The target was the GrpE protein from Streptomyces: MPSTPPGAGTPTSASPTPTPPPLTAPVALEADALVELATAVWRLCNKVEAAEGTSAGVRRHLDAVVDALVESGVQTRSYDGTVFDPGLRMRVLAYQPMAGLERDEVVETVRPAVYLRGTPLALGEVIVGTPQEESDEAGGVAQ

The starting design was a 64-residue minibinder: RRRRRRRLTRREIIRLFLRTLAPKRRYYRRVFRGSGISEEEFEAFVFREAVRDFRKFLYYRYFD

Computed backbone of the complex, before any changes:
Amino acid sequence: MPSTPPGAGTPTSASPTPTPPPLTAPVALEADALVELATAVWRLCNKVEAAEGTSAGVRRHLDAVVDALVESGVQTRSYDGTVFDPGLRMRVLAYQPMAGLERDEVVETVRPAVYLRGTPLALGEVIVGTPQEESDEAGGVAQ
Amino acid sequence: RRRRRRRLTRREIIRLFLRTLAPKRRYYRRVFRGSGISEEEFEAFVFREAVRDFRKFLYYRYFD
């Protein structure tokens, strides 16, 4: 018996005339496109938050865009300020020595993690700060 | 636009890349444990991944 996909009807007879899809049927959007849209909105939010003098109208429209994404199940996540653990699911773009750190920590999120209804679509991309090393020439300390 | 520190020198860029490479190698040694990957294939993969990620870092730092 040749394998037929489980749950799929075998097209061994003339099918009835296809029913037109309902007007409310979900529209598929590629995951990569959704990730890029969510990331772009996230970047815009960061720019607006950092800027002075952004109009209240612009902020309201941006809030509406974010609300629409959240209602659709799309969430973004930043890791700024979190303690870095090698087991965390993220992509580290660089490890950068920084003064004042006692352990590895995410110092900047370059791209957010993106989720659709809890399913991860993209890893966050981050810069990890590391405790600043003593100079290799200071006192002859070996590695 | 985010406020930035002074530009990195060529020597600083190389130093940061090398500091990034070692932890990525350690991470991928765990990922490929038991896989049968050759040392040559492993090192090529790690280097390629590190270069790709570090180019994104440089673009972000300088081109926003």
């Amino acid at each position: 018996m040749p394998s037929t996909p489980p749950g799929a009807g075998t097209p061994t007879s003339a099918s009835p005339t296809p029913t037109p899809p309902p007007l409310t049927a979900p529209v598929a959007l590629e995951a990569d496109a959704l990730v890029e849209l969510a990331t772009a909105v996230w970047r815009l939010c960061n720019k607006v938050e950092a800027a002075e003098g952004t109009s209240a109208g612009v902020r309201r429209h941006l809030d509406a865009v974010v609300d629409a994404l959240v209602e659709s199940g799309v969430q973004t996540r930043s890791y700024d300020g979190t303690v870095f653990d090698p087991g965390l699911r993220m992509r580290v773009l660089a490890y950068q020595p920084m003064a004042g750190l006692e352990r590895d920590e995410v110092v900047e999120t370059v791209r957010p993690a993106v989720y659709l209804r809890g399913t991860p679509l993209a890893l966050g991309e981050v810069i990890v700060g590391t405790p600043q090393e003593e100079s290799d020439e200071a006192g002859g300390v070996a590695q | 636009r985010r406020r930035r520190r002074r530009r990195l020198t060529r020597r600083e860029i190389i130093r940061l890349f090398l500091r990034t490479l070692a932890p990525k190698r350690r991470y991928y040694r765990r990922v490929f444990r038991g896989s049968g990957i050759s040392e040559e294939e492993f090192e090529a993969f790690v280097f390629r991944e590190a270069v790709r990620d570090f180019r994104k870092f440089l673009y972000y730092r300088y081109f926003d």

The site was a patch of target strands, including A94 to P97, E108, V110, E125, I127 and T130, with neighboring loop residues such as R91, V92 and L93. The binder's first helix lay along target V92 to P97, while its second covered R91, L93, A94 and I127 and reached E108. All structures and outcomes described here came from model predictions, and none from experiment.

## Round 1: R19Q/F54L

Binder R19, in the first helix, rested on target P97 and formed a salt bridge with E133; binder F54, in the second, lay against target A94. Replacing both was predicted to be harmful. Q19 kept P97 but lost the salt bridge, L54 only grazed target L93, and the binder shifted on the site. Either substitution could have been responsible.

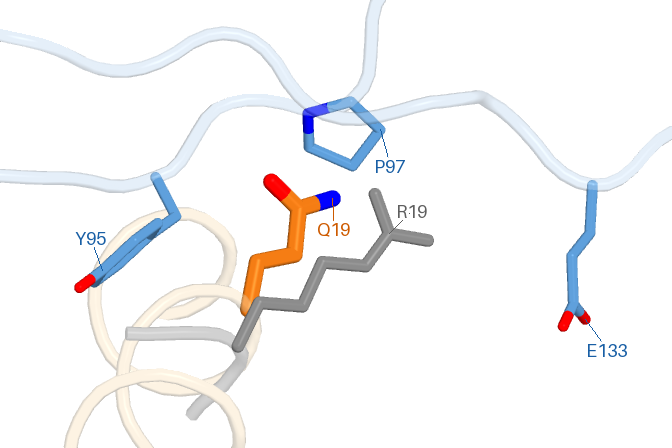
R19Q near target Y95, P97 and E133, with the old side chain gray, the new one orange and target residues blue. In every panel, a dashed line is a polar contact in that particular model; the text follows the consensus of the predictions, so the two can differ.

## Round 2: R19H

The same arginine, with its contacts to target P97 and E133, became histidine. This was a predicted gain, and R19H entered the best design so far. H19 packed against both target Y95 and P97 and hydrogen-bonded to T130. A compact polar ring probably fitted here well enough to outweigh losing the salt bridges to E133 and, from binder R2, to target E108.

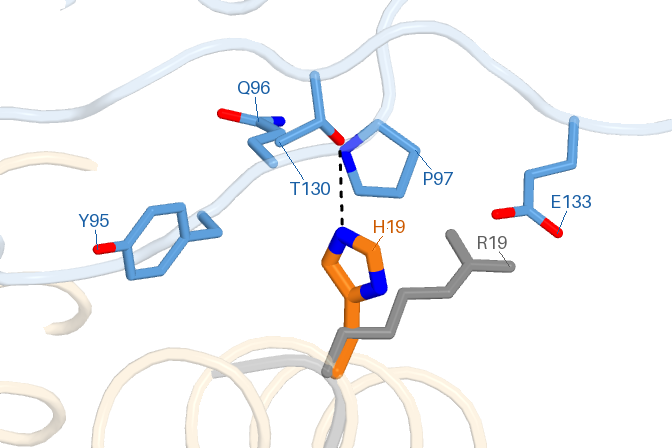
R19H beside target Y95, Q96, P97, T130 and E133.

## Round 3: D53S/R61A

In the second helix, binder D53 lay against target R91 and L93, pairing its charge with R91. Binder R61 hydrogen-bonded to target Q96 and by now formed a salt bridge with E108. The variant came out far behind in the prediction and could not be placed reliably. Both charges had gone together, so their effects could not be separated.

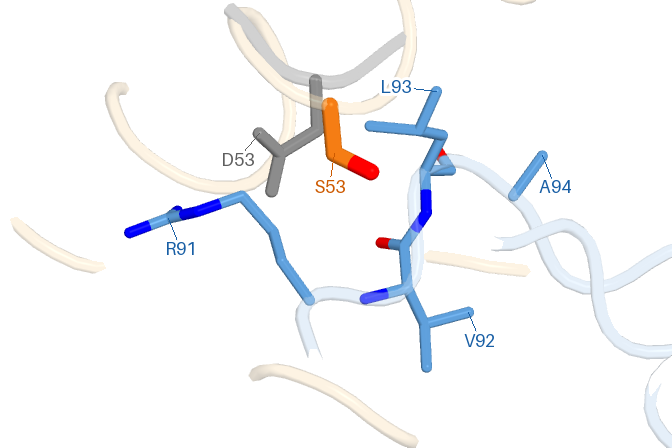
D53S, overlaid on the earlier pose, with target R91, V92, L93 and A94.

## Round 4: D53P

Proline alone replaced the binder aspartate that paired with target R91. It was predicted to be severely damaging, leaving no dependable binding arrangement. Proline carries no charge and lacks the backbone NH that a helix needs, so both the salt bridge and the helix may have suffered.

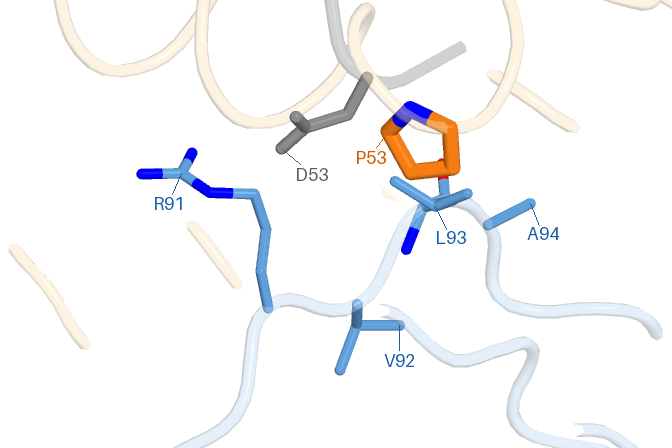
D53P, superimposed on the earlier pose, near target R91 to A94.

## Round 5: R61N

Binder R61, which reached target Q96 and E108, was changed to asparagine. A large predicted loss followed, and the model found no convincing placement. Asparagine can form hydrogen bonds, but it probably lacked the reach and positive charge to serve both partners.

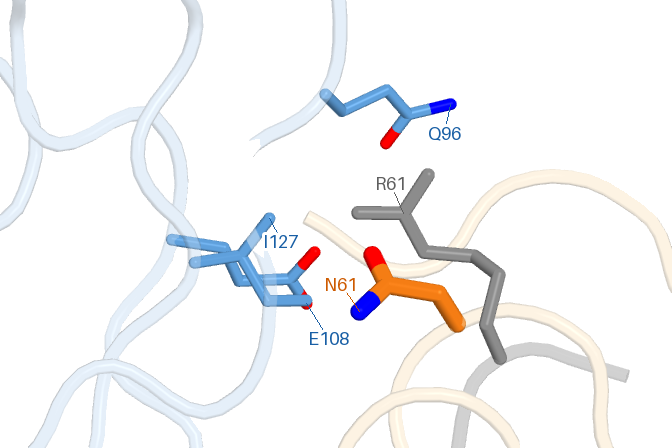
R61N, laid onto the earlier pose, with target Q96, E108 and I127.

## Round 6: D53M

Methionine took the place of binder D53, next to target R91 and L93. This was computed to be strongly unfavorable, with the binder's position left uncertain. Methionine suits helices and could in principle pack against leucine, so the missing negative charge looked a likelier cause than helix disruption.

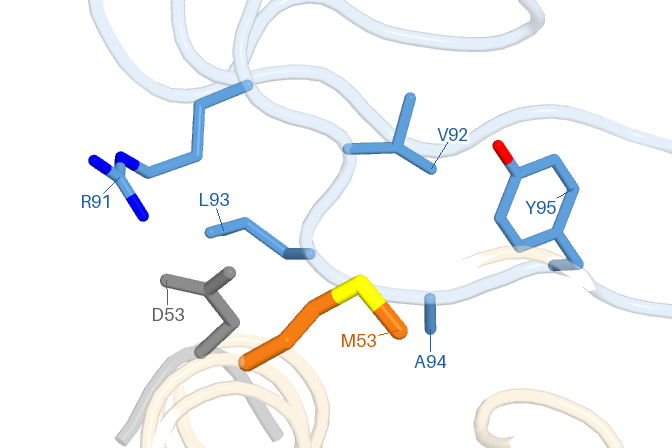
D53M, overlaid on the earlier pose, alongside target R91 to Y95.

## Round 7: L16F

Binder L16, in the first helix, leaned on target Q96. Enlarging it to phenylalanine was predicted to be very harmful, and no trustworthy complex emerged. The rigid ring may have been too bulky for the space beside that strand.

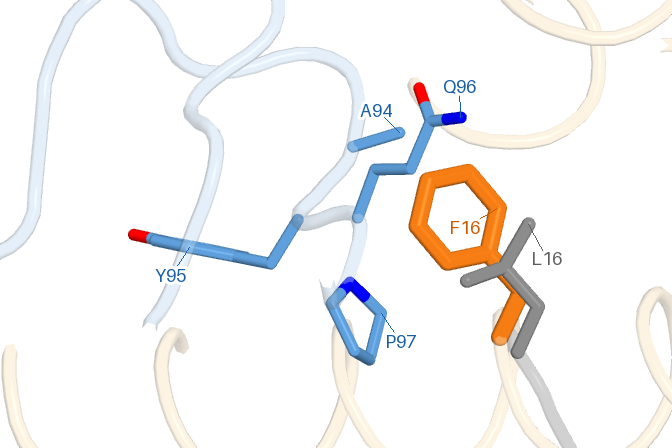
L16F near target A94, Y95, Q96 and P97.

## Round 8: D53I

Binder D53, the charge partner of target R91, became isoleucine. The design fell far behind in the prediction and had no well-defined placement. Like methionine, this hydrophobic side chain offered nothing to balance the arginine's charge, a likely reason for the shared result.

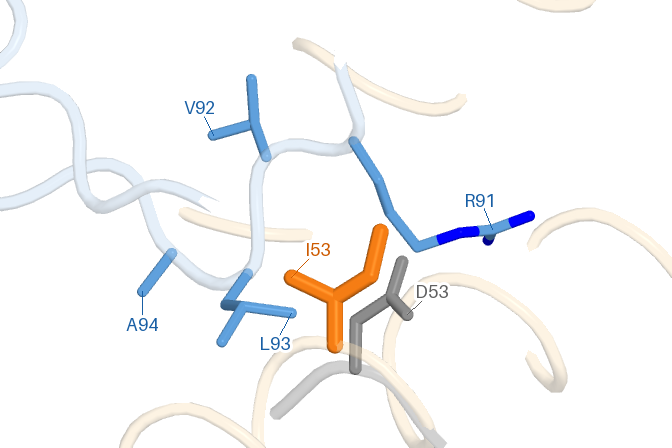
D53I, superimposed on the earlier pose, with target R91 to A94.

## Round 9: K24G

Binder K24, in the first helix, hydrogen-bonded to the backbone of target V92. Glycine there brought a large predicted loss, with no reliable docking. Removing the side chain would eliminate that bond, and glycine's flexibility may also have loosened the helix.

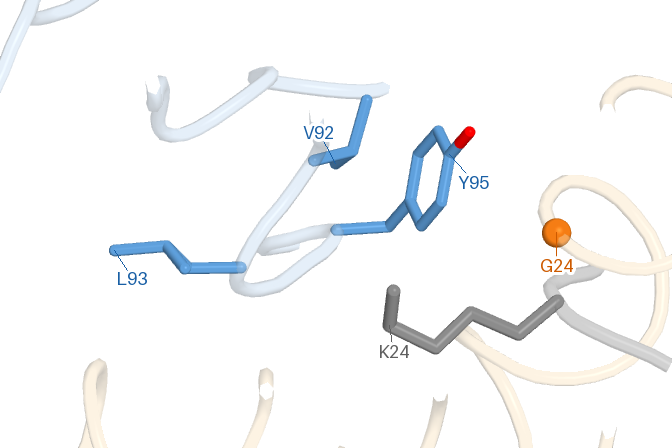
K24G beside target V92, L93 and Y95.

## Round 10: T20W/K24L

Binder T20 sat against target A94 and Y95 and hydrogen-bonded to the Y95 backbone, one helical turn from K24 and its bond to target V92. The paired substitutions were predicted to be severely damaging, and the binder could not be located with confidence. Tryptophan may have crowded the strand, and leucine cannot make lysine's hydrogen bond, but neither was tested alone.

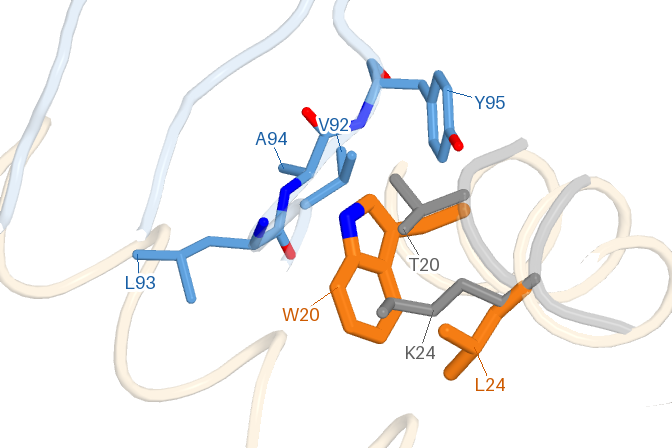
T20W/K24L, laid onto the earlier pose, with target V92 to Y95.

## Round 11: Y28D/D53W

Binder Y28, in the first helix, only brushed target R91, whereas binder D53 formed a salt bridge with it. This combination was computed to be strongly unfavorable and gave no credible arrangement. The new aspartate at 28 apparently could not stand in for the one at 53, although tryptophan's bulk or the lost tyrosine could also have mattered.

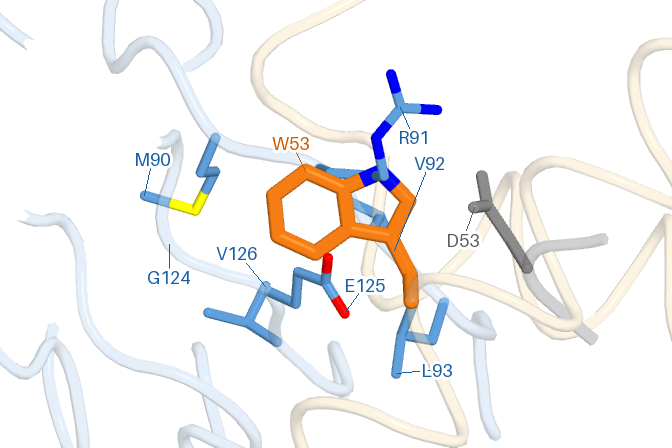
D53W, overlaid on the earlier pose, near target R91, V92, L93 and E125.

## Round 12: H19R/R61Y

Binder H19, which contacted target Y95, P97 and T130, reverted to arginine, while binder R61, partner of target Q96 and E108, became tyrosine. The pair came out far behind in the prediction. R19 retained only P97, and Y61 made no lasting contact, though binder R5 picked up a salt bridge with target E108. Both substitutions gave up interactions, so both may have contributed.

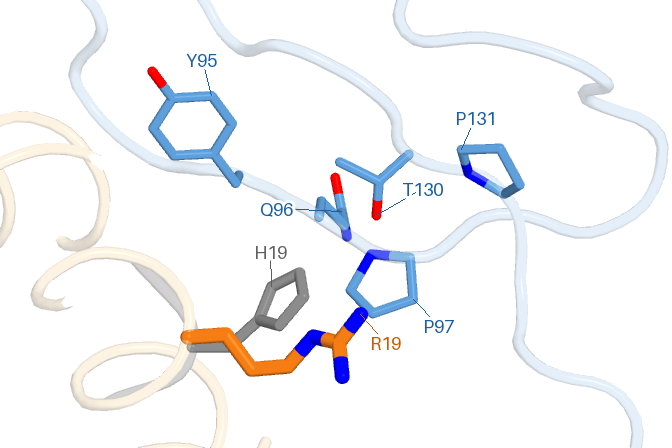
H19R with target Y95, Q96, P97, T130 and P131.

## Round 13: R52K

Binder R52, in the second helix, sat close to the likewise positive target R91. Exchanging it for lysine was predicted to be very harmful, leaving the binder's placement unresolved. The charge was unchanged, and the contacts did not explain so large an effect.

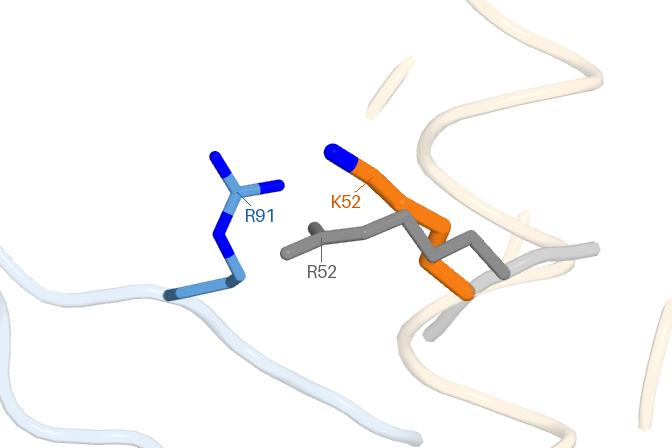
R52K, superimposed on the earlier pose, beside target R91.

## Round 14: P23M/V31L

In the first helix, binder P23 lay against target Y95, while binder V31 had no persistent target contact. Together the substitutions were predicted to be advantageous, and both joined R19H in the best design so far. M23 still packed on Y95, L31 stayed off the target, and binder R5 gained a salt bridge with target E108. Methionine and leucine favor helices more than proline and valine do, so a steadier helix was plausible, but neither substitution could be credited alone.

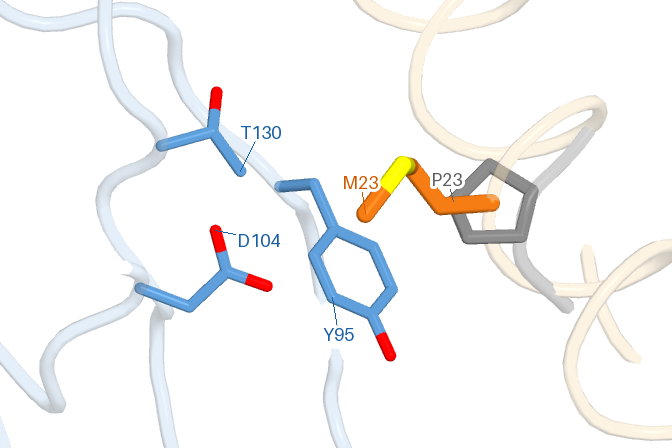
P23M near target Y95, D104 and T130.

## Round 15: T20N

Binder T20, packed against target A94 and Y95 and bonded to the Y95 backbone, became asparagine. The result was a predicted loss. N20 kept those contacts, but binder L16 lost target Q96, H19 lost its bond to T130, and F54 lost A94. The differently shaped side chain probably disturbed how the neighboring residues sat.

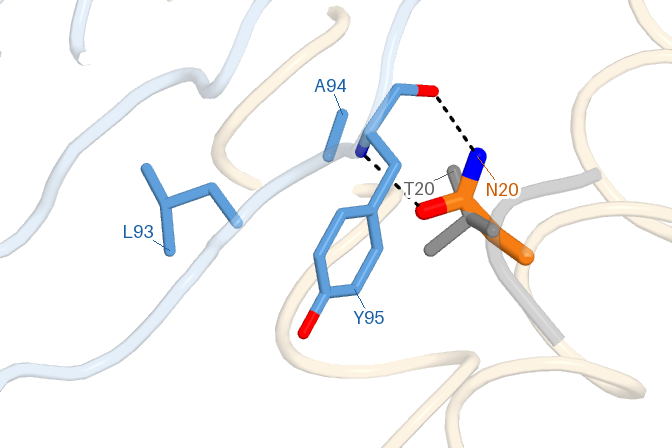
T20N with target L93, A94 and Y95.

## Round 16: R1S/D53N

Binder R1, in the N-terminal loop, had no regular target contact, while binder D53 packed against target R91 and L93 and paired with R91. Changing both was computed to be strongly unfavorable. S1 stayed clear of the target, and binder R2 gained a salt bridge with target E108. N53 preserved the packing but not the salt bridge to R91, again suggesting that charge mattered.

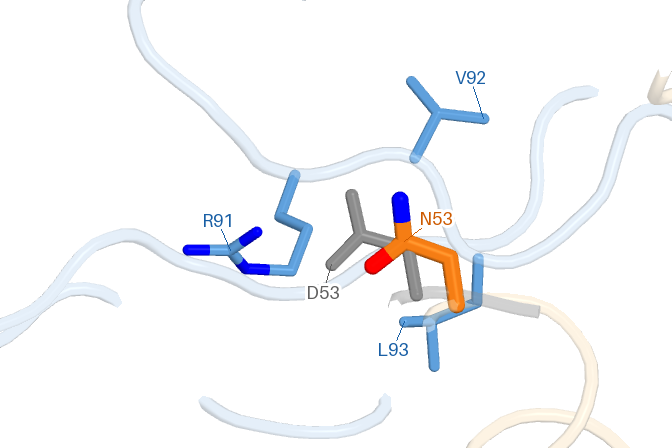
D53N beside target R91, V92 and L93.

## Round 17: R1S

Binder R1, which had no lasting hold on the target, became serine on its own. This was predicted to be harmless but offered no clear advantage, and it was not carried forward. S1 also made no steady contact. That pointed to D53N as the source of the previous round's loss.

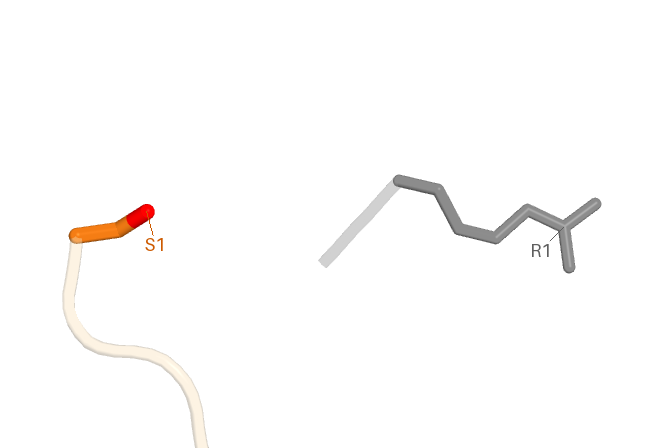
R1S, with the old binder laid onto the new pose and no target residue near enough to draw.

## The final design

The best design overall carried R19H/P23M/V31L and came out far ahead of the start in the prediction, with a confidently modelled interface: RRRRRRRLTRREIIRLFLHTLAMKRRYYRRLFRGSGISEEEFEAFVFREAVRDFRKFLYYRYFD

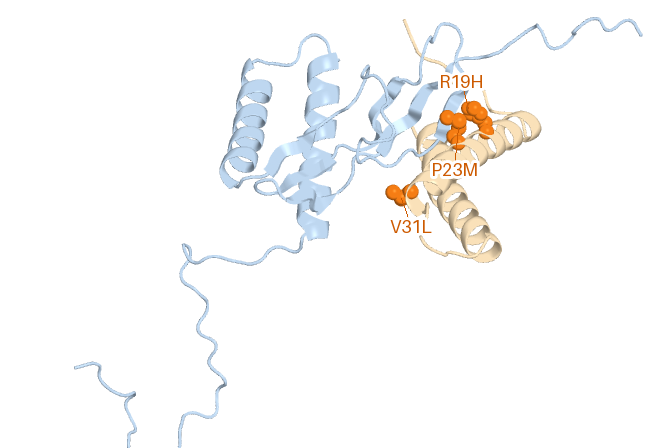
The whole final complex, with the target pale blue, the binder pale orange and side chains that differ from the start as orange spheres.

Against this target, the predictions favored a negative charge at binder position 53, facing target R91. Every variant without it fell far behind, even with the similarly shaped asparagine. Along target V92 to P97, they favored leucine over phenylalanine at binder 16, histidine at 19 against Y95, P97 and T130, and threonine at 20 and lysine at 24 to bond with the target backbone. Methionine at 23, on Y95, and leucine at 31 were favored as a pair.

In the second helix, binder F54 covered target A94, F57 covered L93, A94 and I127, Y60 met E108, V110 and I127, and K56 paired with E125, although none was varied alone. The predictions also favored keeping arginine at 52, for unclear reasons, and at 61, even though R61 was not among the final contacts. They argued against neutralizing position 53, adding bulk beside the target strand, or removing the side chains that bonded to its backbone.